User: The target is a TIGR04141 family sporadically distributed protein from Gammaproteobacteria, possibly just one domain of it.

Target sequence: MGRINSSLANIGVSELQFPGVYVWQEGEKAKIEAEGDYNIRASQMHGYHLLDKRLIKSNKSTSSVELCDLLSTEKQFIHVKHRKGGSAGLSHLFAQGSVAAEILLGDREFRKSARKVLGTFSNVAREIIPLDNFRSAEYEVVFLILGDDAASVKSNLPFFSKVNLVRAYDSLSQRGYSVKISAAAKVERP

Starting minibinder: METKKEKRERFLRVAREKAEELNKRGKLSFFGLYLELSKEFPNFDYEERLEIVAEVMKEQYRKNQ

Computed backbone of the complex, before any changes:
């Protein structure tokens, strides 16, 4: 436990300002904004490129892979997951981010396919990922947890989620990526 | 002919075997396990593949405690 918490201390919380995740009441039922709706809204409010559910062909995995949910013009790969999905959802989040970033670094054809998808947004978006001379040190992987607080998001993780985050951090930082975690607090829907 | 349930069970069994072997060599990682499984099961569902890889990585941590 203490060793995991010491390793966790090395993982920074992102300074990015993410919009809060909407909550509201429908009768006696508490509701929270779905991940997909959050991703669309965030992409419209902050200029992130919406890549949620966009699968990109990878030769290394012999199948298509999701690059991230939101890609910023500041070279941030943002992976989004609801806290309420629990340990399984968080483990999936960390696995997804790890796999995508490693494939992006090592698979030129994947970068070519990613550029085609980004090109549907703009020529500027396409160039966020160069085809050649990709330098992982210029990029950041951000794990964004919906429905938690940034000040306590690391300590609020279930034990095995802490383990998996540390594993993702160790692997990705060894490959040259910056890695951050963050949270989008619950806010009342207007 | 293999059903989806049978293929998932075989995938999980192979995932556990590959993870243990990779762990013995000090090479176990999310990407490494994902890549090995993708080679053997090229048409297995992406989301389910990630879920199983993540679960197997958790199991390997427990074994090493």
């Amino acid at each position: 436990m203490g060793r995991i918490n010491s390793s966790l201390a090395n993982i920074g919380v992102s300074e990015l300002q993410f919009p809060g995740v909407y909550v509201w009441q429908e009768g006696e039922k508490a509701k929270i904004e779905a991940e997909g709706d959050y991703n669309i809204r965030a992409s419209q409010m902050h200029g992130y490129h919406l890549l949620d559910k966009r699968l990109i062909k990878s030769n290394k995995s012999t199948s298509s892979v999701e690059l991230c949910d939101l890609l910023s013009t500041e070279k941030q790969f943002i992976h989004v997951k609801h806290r309420k999905g629990g340990s399984a959802g968080l483990s999936h989040l960390f696995a997804q981010g790890s796999v995508a970033a490693e494939i992006l670094l090592g698979d030129r054809e994947f970068r070519k396919s990613a550029r085609k998808v980004l090109g549907t947004f703009s020529n500027v978006a396409r160039e966020i990922i160069p085809l050649d001379n990709f330098r992982s040190a210029e990029y950041e992987v951000v794990f964004l947890i919906l429905g938690d607080d940034a000040a306590s998001v690391k300590s609020n993780l279930p034990f095995f989620s802490k383990v998996n985050l540390v594993r993702a951090y160790d692997s990705l930082s060894q490959r040259g990526y910056s890695v951050k975690i963050s949270a989008a607090a619950k806010v009342e829907r207007p | 002919m293999e059903t989806k349930k049978e293929k998932r069970e075989r995938f999980l069994r192979v995932a556990r075997e590959k993870a243990e072997e990779l762990n013995k060599r000090g090479k176990l990682s999310f990407f490494g396990l994902y890549l090995e499984l993708s080679k053997e099961f090229p048409n297995f569902d992406y989301e389910e593949r990630l879920e199983i890889v993540a679960e197997v990585m958790k199991e390997q941590y427990r074994k090493n405690q």

How does this design sit?

Reply: Every structure and binding outcome here is predicted rather than measured. The binder uses its second and third helices. From helix 2, F30, F31 and Y34 cover a helical patch around the target's A95, V99 and I103. Along helix 3, Y46 and R49 meet a target loop, L50 lies against the target's H92, A95 and Q96, and M57 through R62 reach the target's F159, F160, V163 and R167.

User: What happens with P42F, Y46H and L50G together?

Reply: P42, in a binder loop, grazes the target's T62 and S63. Y46 rests against the target's L55, V65 and E66, hydrogen-bonding to the E66 backbone, and L50 covers H92, A95 and Q96. This variant is a far poorer predicted binder than the start, with no reliable placement. Shrinking two interface side chains probably removes packing, but no single replacement can be blamed.

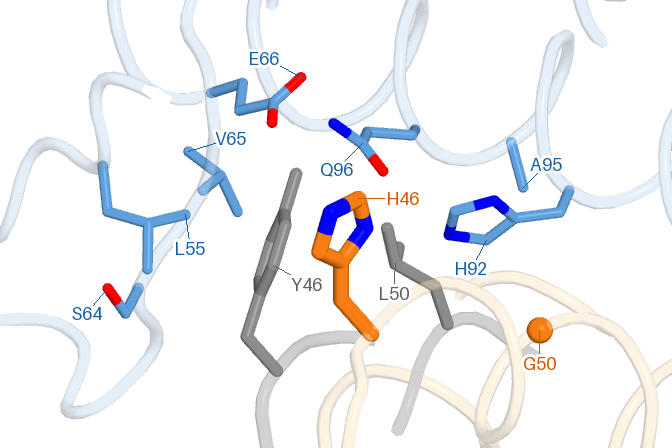
Y46H and L50G near the target's V65, E66, H92 and Q96, with old side chains gray, new ones orange and target residues blue. Only one of the repeated predictions is pictured each time, with dashes for its possible hydrogen bonds; the text goes by what most predictions agree on, which may be fewer bonds.

User: How about F30I, R49V and Y61L?

Reply: F30 touches the target's A95, S98, N164 and A168, R49 hydrogen-bonds to its S61 backbone and S63, and Y61 meets its F159, F160 and V163. The combination underperforms the start in silico. Its position on the target is uncertain, so contacts cannot explain the loss.

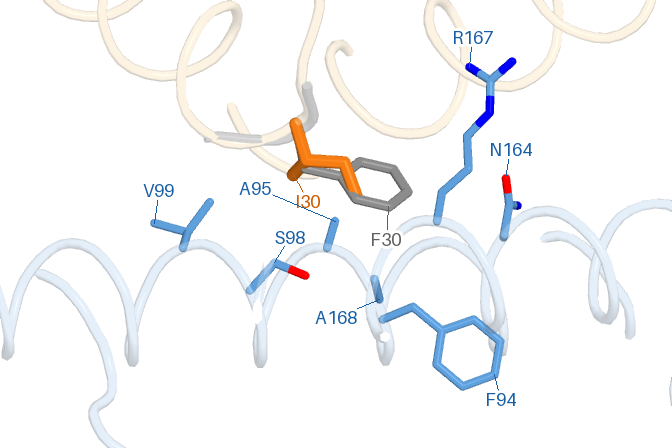
F30I beside the target's A95, S98, N164 and A168.

User: And L50K alone?

Reply: L50 sits mid-interface, against the target's H92, A95 and Q96. Lysine there is expected to reduce affinity sharply, and no dependable binding arrangement emerges. Burying a charge where leucine supplies a nonpolar surface is probably costly. The start remains the running best.

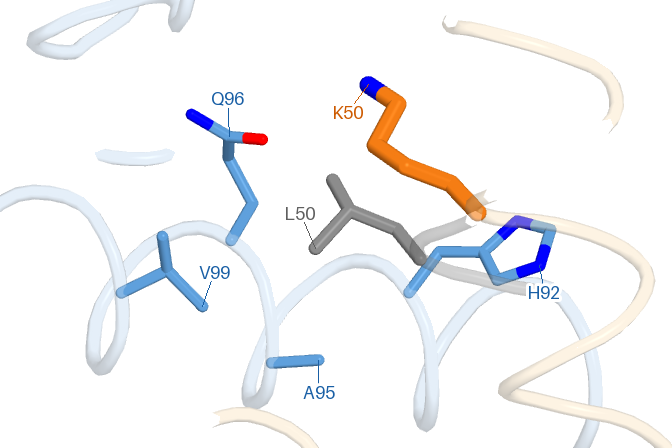
L50K among the target's H92, A95, Q96 and V99.

User: What do F30D, F31A and R49K do?

Reply: F30 lies by the target's A95 and S98, F31 contacts its E102 and I103, and R49 bonds to its loop. This variant is a better predicted binder and becomes the running best. D30 forms a salt bridge with the target's R167, A31 still touches E102, and K49 has no lasting partner. The binder's Y34 gains a hydrogen bond to the target's S64 backbone and L35 reaches I103, though M57 loses its backbone bond to R167 and Y61 leaves F159. Charge pairing and reduced bulk may help helix 2 settle, but the three replacements share the credit.

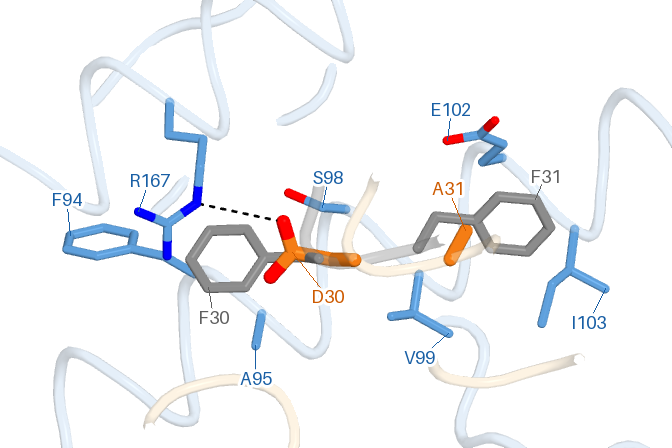
F30D and F31A facing the target's S98, E102, I103 and R167.

User: From that design, what about D30W?

Reply: D30 pairs with the target's R167. Tryptophan underperforms the running best in silico. It leans against the target's A95 and S98, while the binder's Y61 takes over from M57 in touching R167. The salt bridge is gone, suggesting that an acid serves this spot better than a large ring.

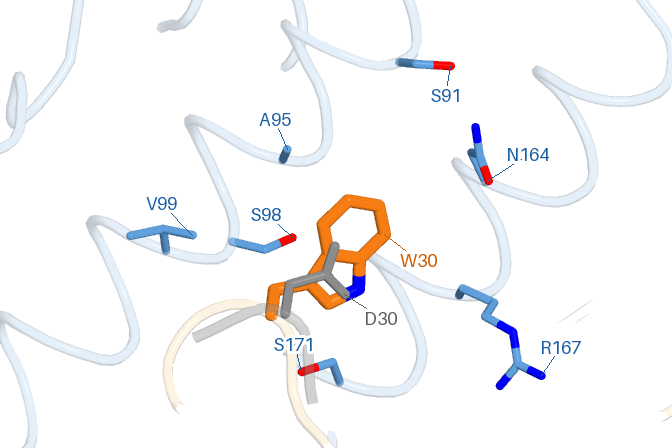
D30W near the target's A95, S98 and R167.

User: How does L50K fare in this background?

Reply: Here L50 contacts the target's H92, Q96 and V99. The variant is a much poorer predicted binder, again without a trustworthy placement. The same result in two backgrounds suggests that this site needs nonpolar packing.

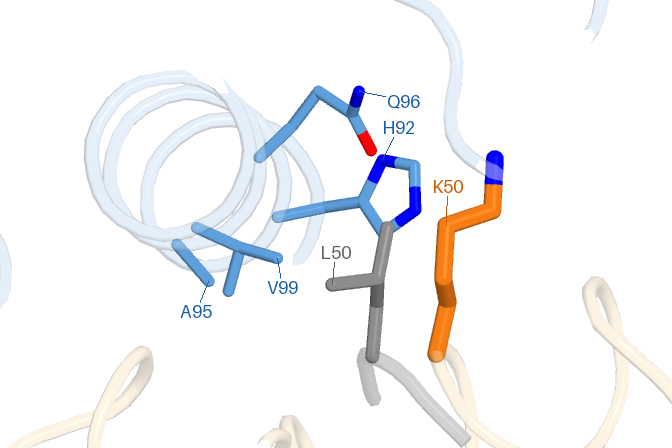
L50K beside the target's H92, Q96 and V99.

User: What about R62L?

Reply: The binder's R62, late in helix 3, lies against the target's F160. The replacement is expected to enhance affinity and is carried forward. Leucine keeps that contact, and the binder's Y61 now touches the target's R167. A compact, uncharged side chain plausibly fits this hydrophobic patch better.

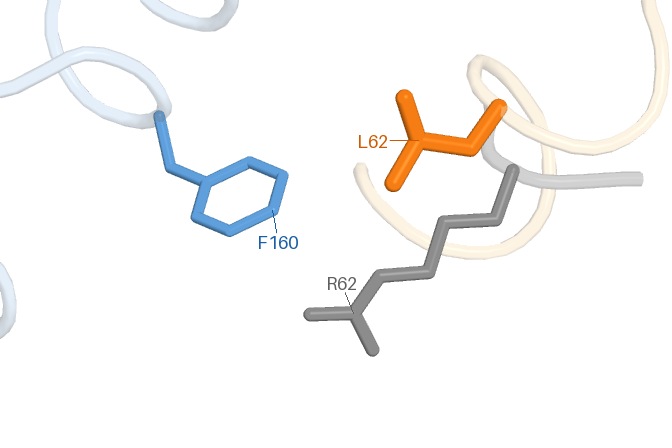
R62L next to the target's F160.

User: And Y34M?

Reply: Y34, on helix 2, hydrogen-bonds to the target's S64 backbone and touches V65 and V99. Methionine makes a poorer predicted binder than the running best. It retains only V99, which the binder's L50 stops touching. Tyrosine's ring and hydroxyl apparently link the target's loop and helix in a way methionine cannot.

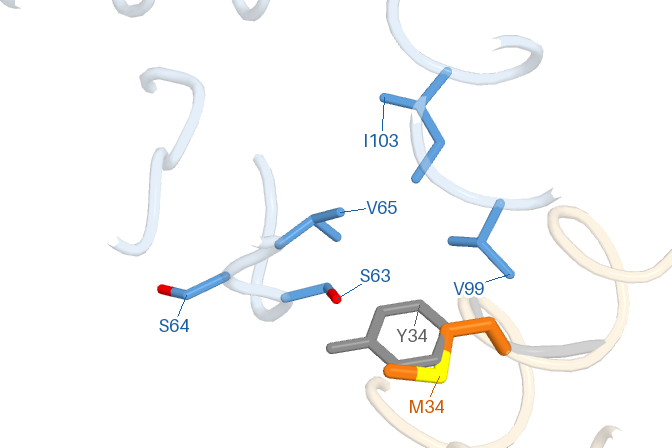
Y34M between the target's S64, V65 and V99.

User: What does A31S do?

Reply: A31 on helix 2 rests against the target's E102. Serine is expected to reduce affinity. It hydrogen-bonds to E102 through both side chain and backbone, and the binder's D30 and E47 gain contacts with the target's S98 and H92, but the binder's S29 loses its bond to E102. Serine may merely displace an existing partner while being less suited to a helix than alanine.

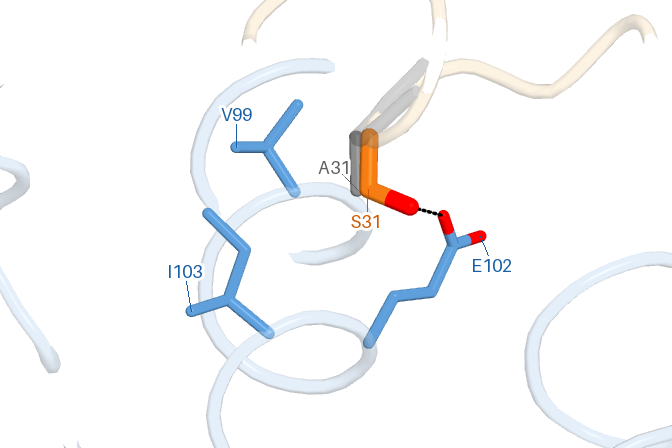
A31S beside the target's V99, E102 and I103.

User: How about E51S, M57Y and L62Y together?

Reply: All three are on helix 3, where E51 skims the target's H92, M57 touches R167 and L62 meets F160. The variant underperforms heavily in silico. Each new residue keeps the same partner and the binder's D30 bonds to the target's S98, but the binder's S29 loses E102 and its Y61 loses R167. Two added rings may crowd this end, though the contacts do not single out a cause.

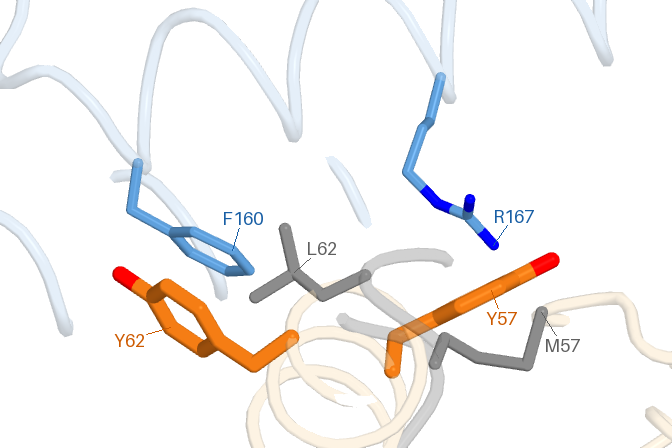
L62Y and M57Y against the target's F160 and R167.

User: And L62F by itself?

Reply: L62 contacts the target's F160. With phenylalanine, the design is a poorer predicted binder. The ring meets the target's F159 and V163 instead, and the binder's S38 slips off the target's S63. Hydrophobicity alone seems insufficient here, and leucine's size or shape probably matters.

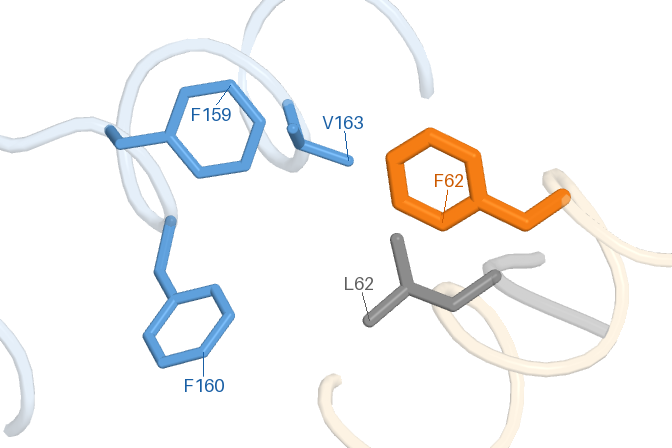
L62F near the target's F159, F160 and V163.

User: What happens with L35I, L50P and M57F?

Reply: L35 touches the target's I103, L50 covers H92, A95, Q96 and V99, and M57 lies along R167. Together the replacements are expected to reduce affinity greatly. Most of those contacts survive, although P50 misses V99 and neighboring contacts rearrange. Proline could disrupt helix 3, since it cannot donate a backbone hydrogen bond, but its effect is not isolated.

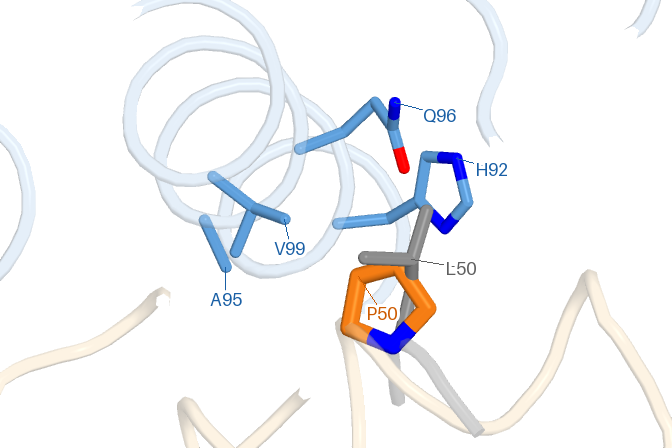
L50P facing the target's H92, A95, Q96 and V99.

User: What about K58G?

Reply: K58 on helix 3 leans against the target's F160. Glycine outperforms in silico, giving a new running best. It only brushes the target's F160, V163, N164 and R167, and the binder's Y61 leaves V163. On helix 2, however, D30 gains a hydrogen bond to the target's S98, while A31 gains a backbone bond to E102 and a contact with I103. Removing a long, charged side chain may let the whole binder seat better.

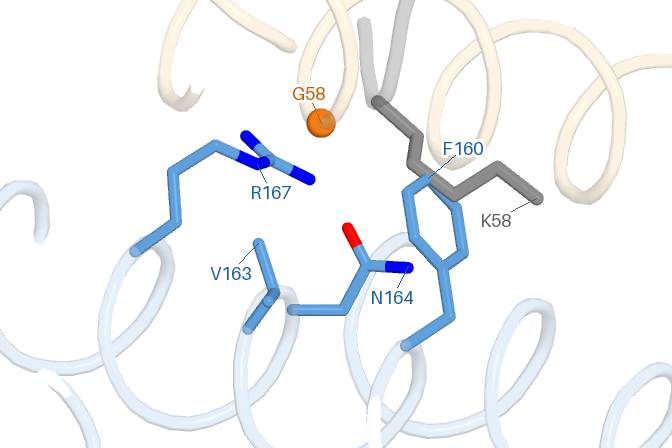
K58G near the target's F160, V163, N164 and R167.

User: And A54E on that design?

Reply: A54, midway along helix 3, touches the target's S91. The glutamate variant is a far poorer predicted binder. E54 adds contacts with the target's A95 and N164 and a salt bridge to R167, but the binder's D30, A31 and Y61 lose hydrogen bonds to the target's S98, E102 and D170, respectively. The larger, charged side chain probably wedges into a tight space and disturbs the fit elsewhere.

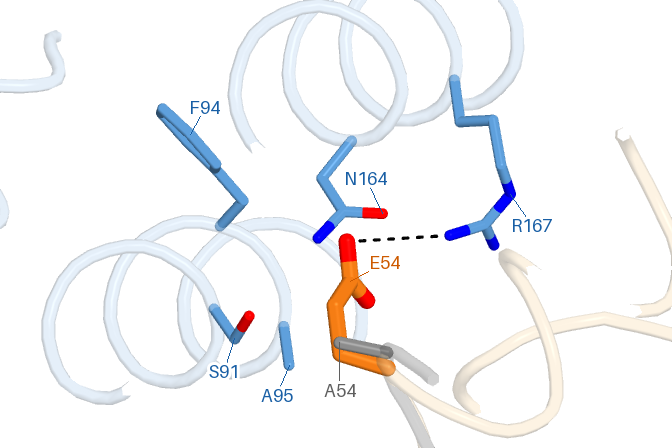
A54E among the target's S91, A95, N164 and R167.

User: What does G58A do?

Reply: G58 makes only glancing contact with the target's F160, V163, N164 and R167. Alanine performs about equally in silico, so glycine stays. A58 touches F160, while the binder's L62 loses that contact and A31 loses its backbone bond to the target's E102. Either small residue appears to fit.

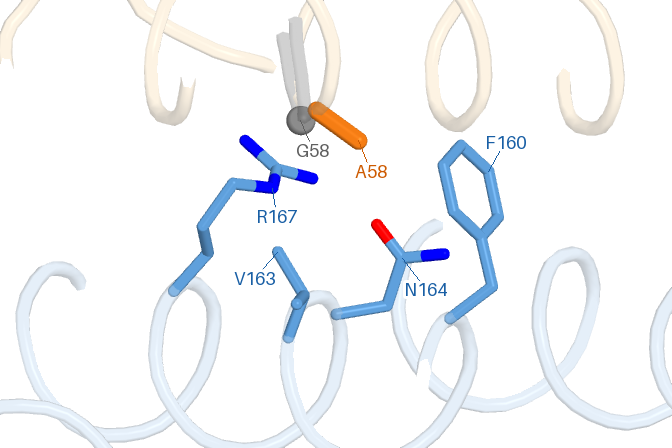
G58A beside the target's F160, V163, N164 and R167.

User: Which design comes out best, and what does this target want?

Reply: The best carries F30D, F31A, R49K, K58G and R62L. It is a far better predicted binder than the start, with a confidently modelled interface.

Final sequence: METKKEKRERFLRVAREKAEELNKRGKLSDAGLYLELSKEFPNFDYEEKLEIVAEVMGEQYLKNQ

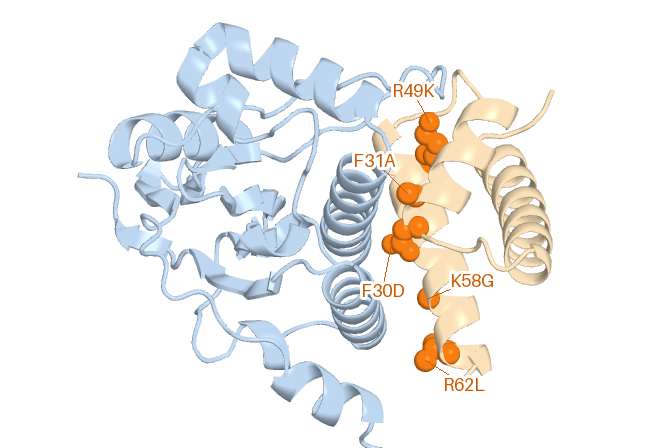
The final complex, with the target pale blue, the binder pale orange and side chains that differ from the start as orange spheres.

The predictions favor a nonpolar center, with binder L50 against the target's H92, A95, Q96 and V99. On helix 2, they favor an acid at 30 to pair with the target's R167, alanine at 31 beside E102 and I103, and tyrosine at 34 to reach the S64 backbone. On helix 3, they favor alanine at 54, glycine or alanine at 58, and leucine at 62 against the target's F159, F160 and V163. The binder's Y46 also holds the target's loop and Y61 meets R167 and D170, though neither is varied alone.

The predictions disfavor lysine at binder position 50, glutamate at 54, tryptophan at 30, serine at 31, methionine at 34 and phenylalanine at 62. A new hydrogen bond or salt bridge can come with weaker predicted binding when it displaces others, so the fit of both helices appears to matter more than any added contact.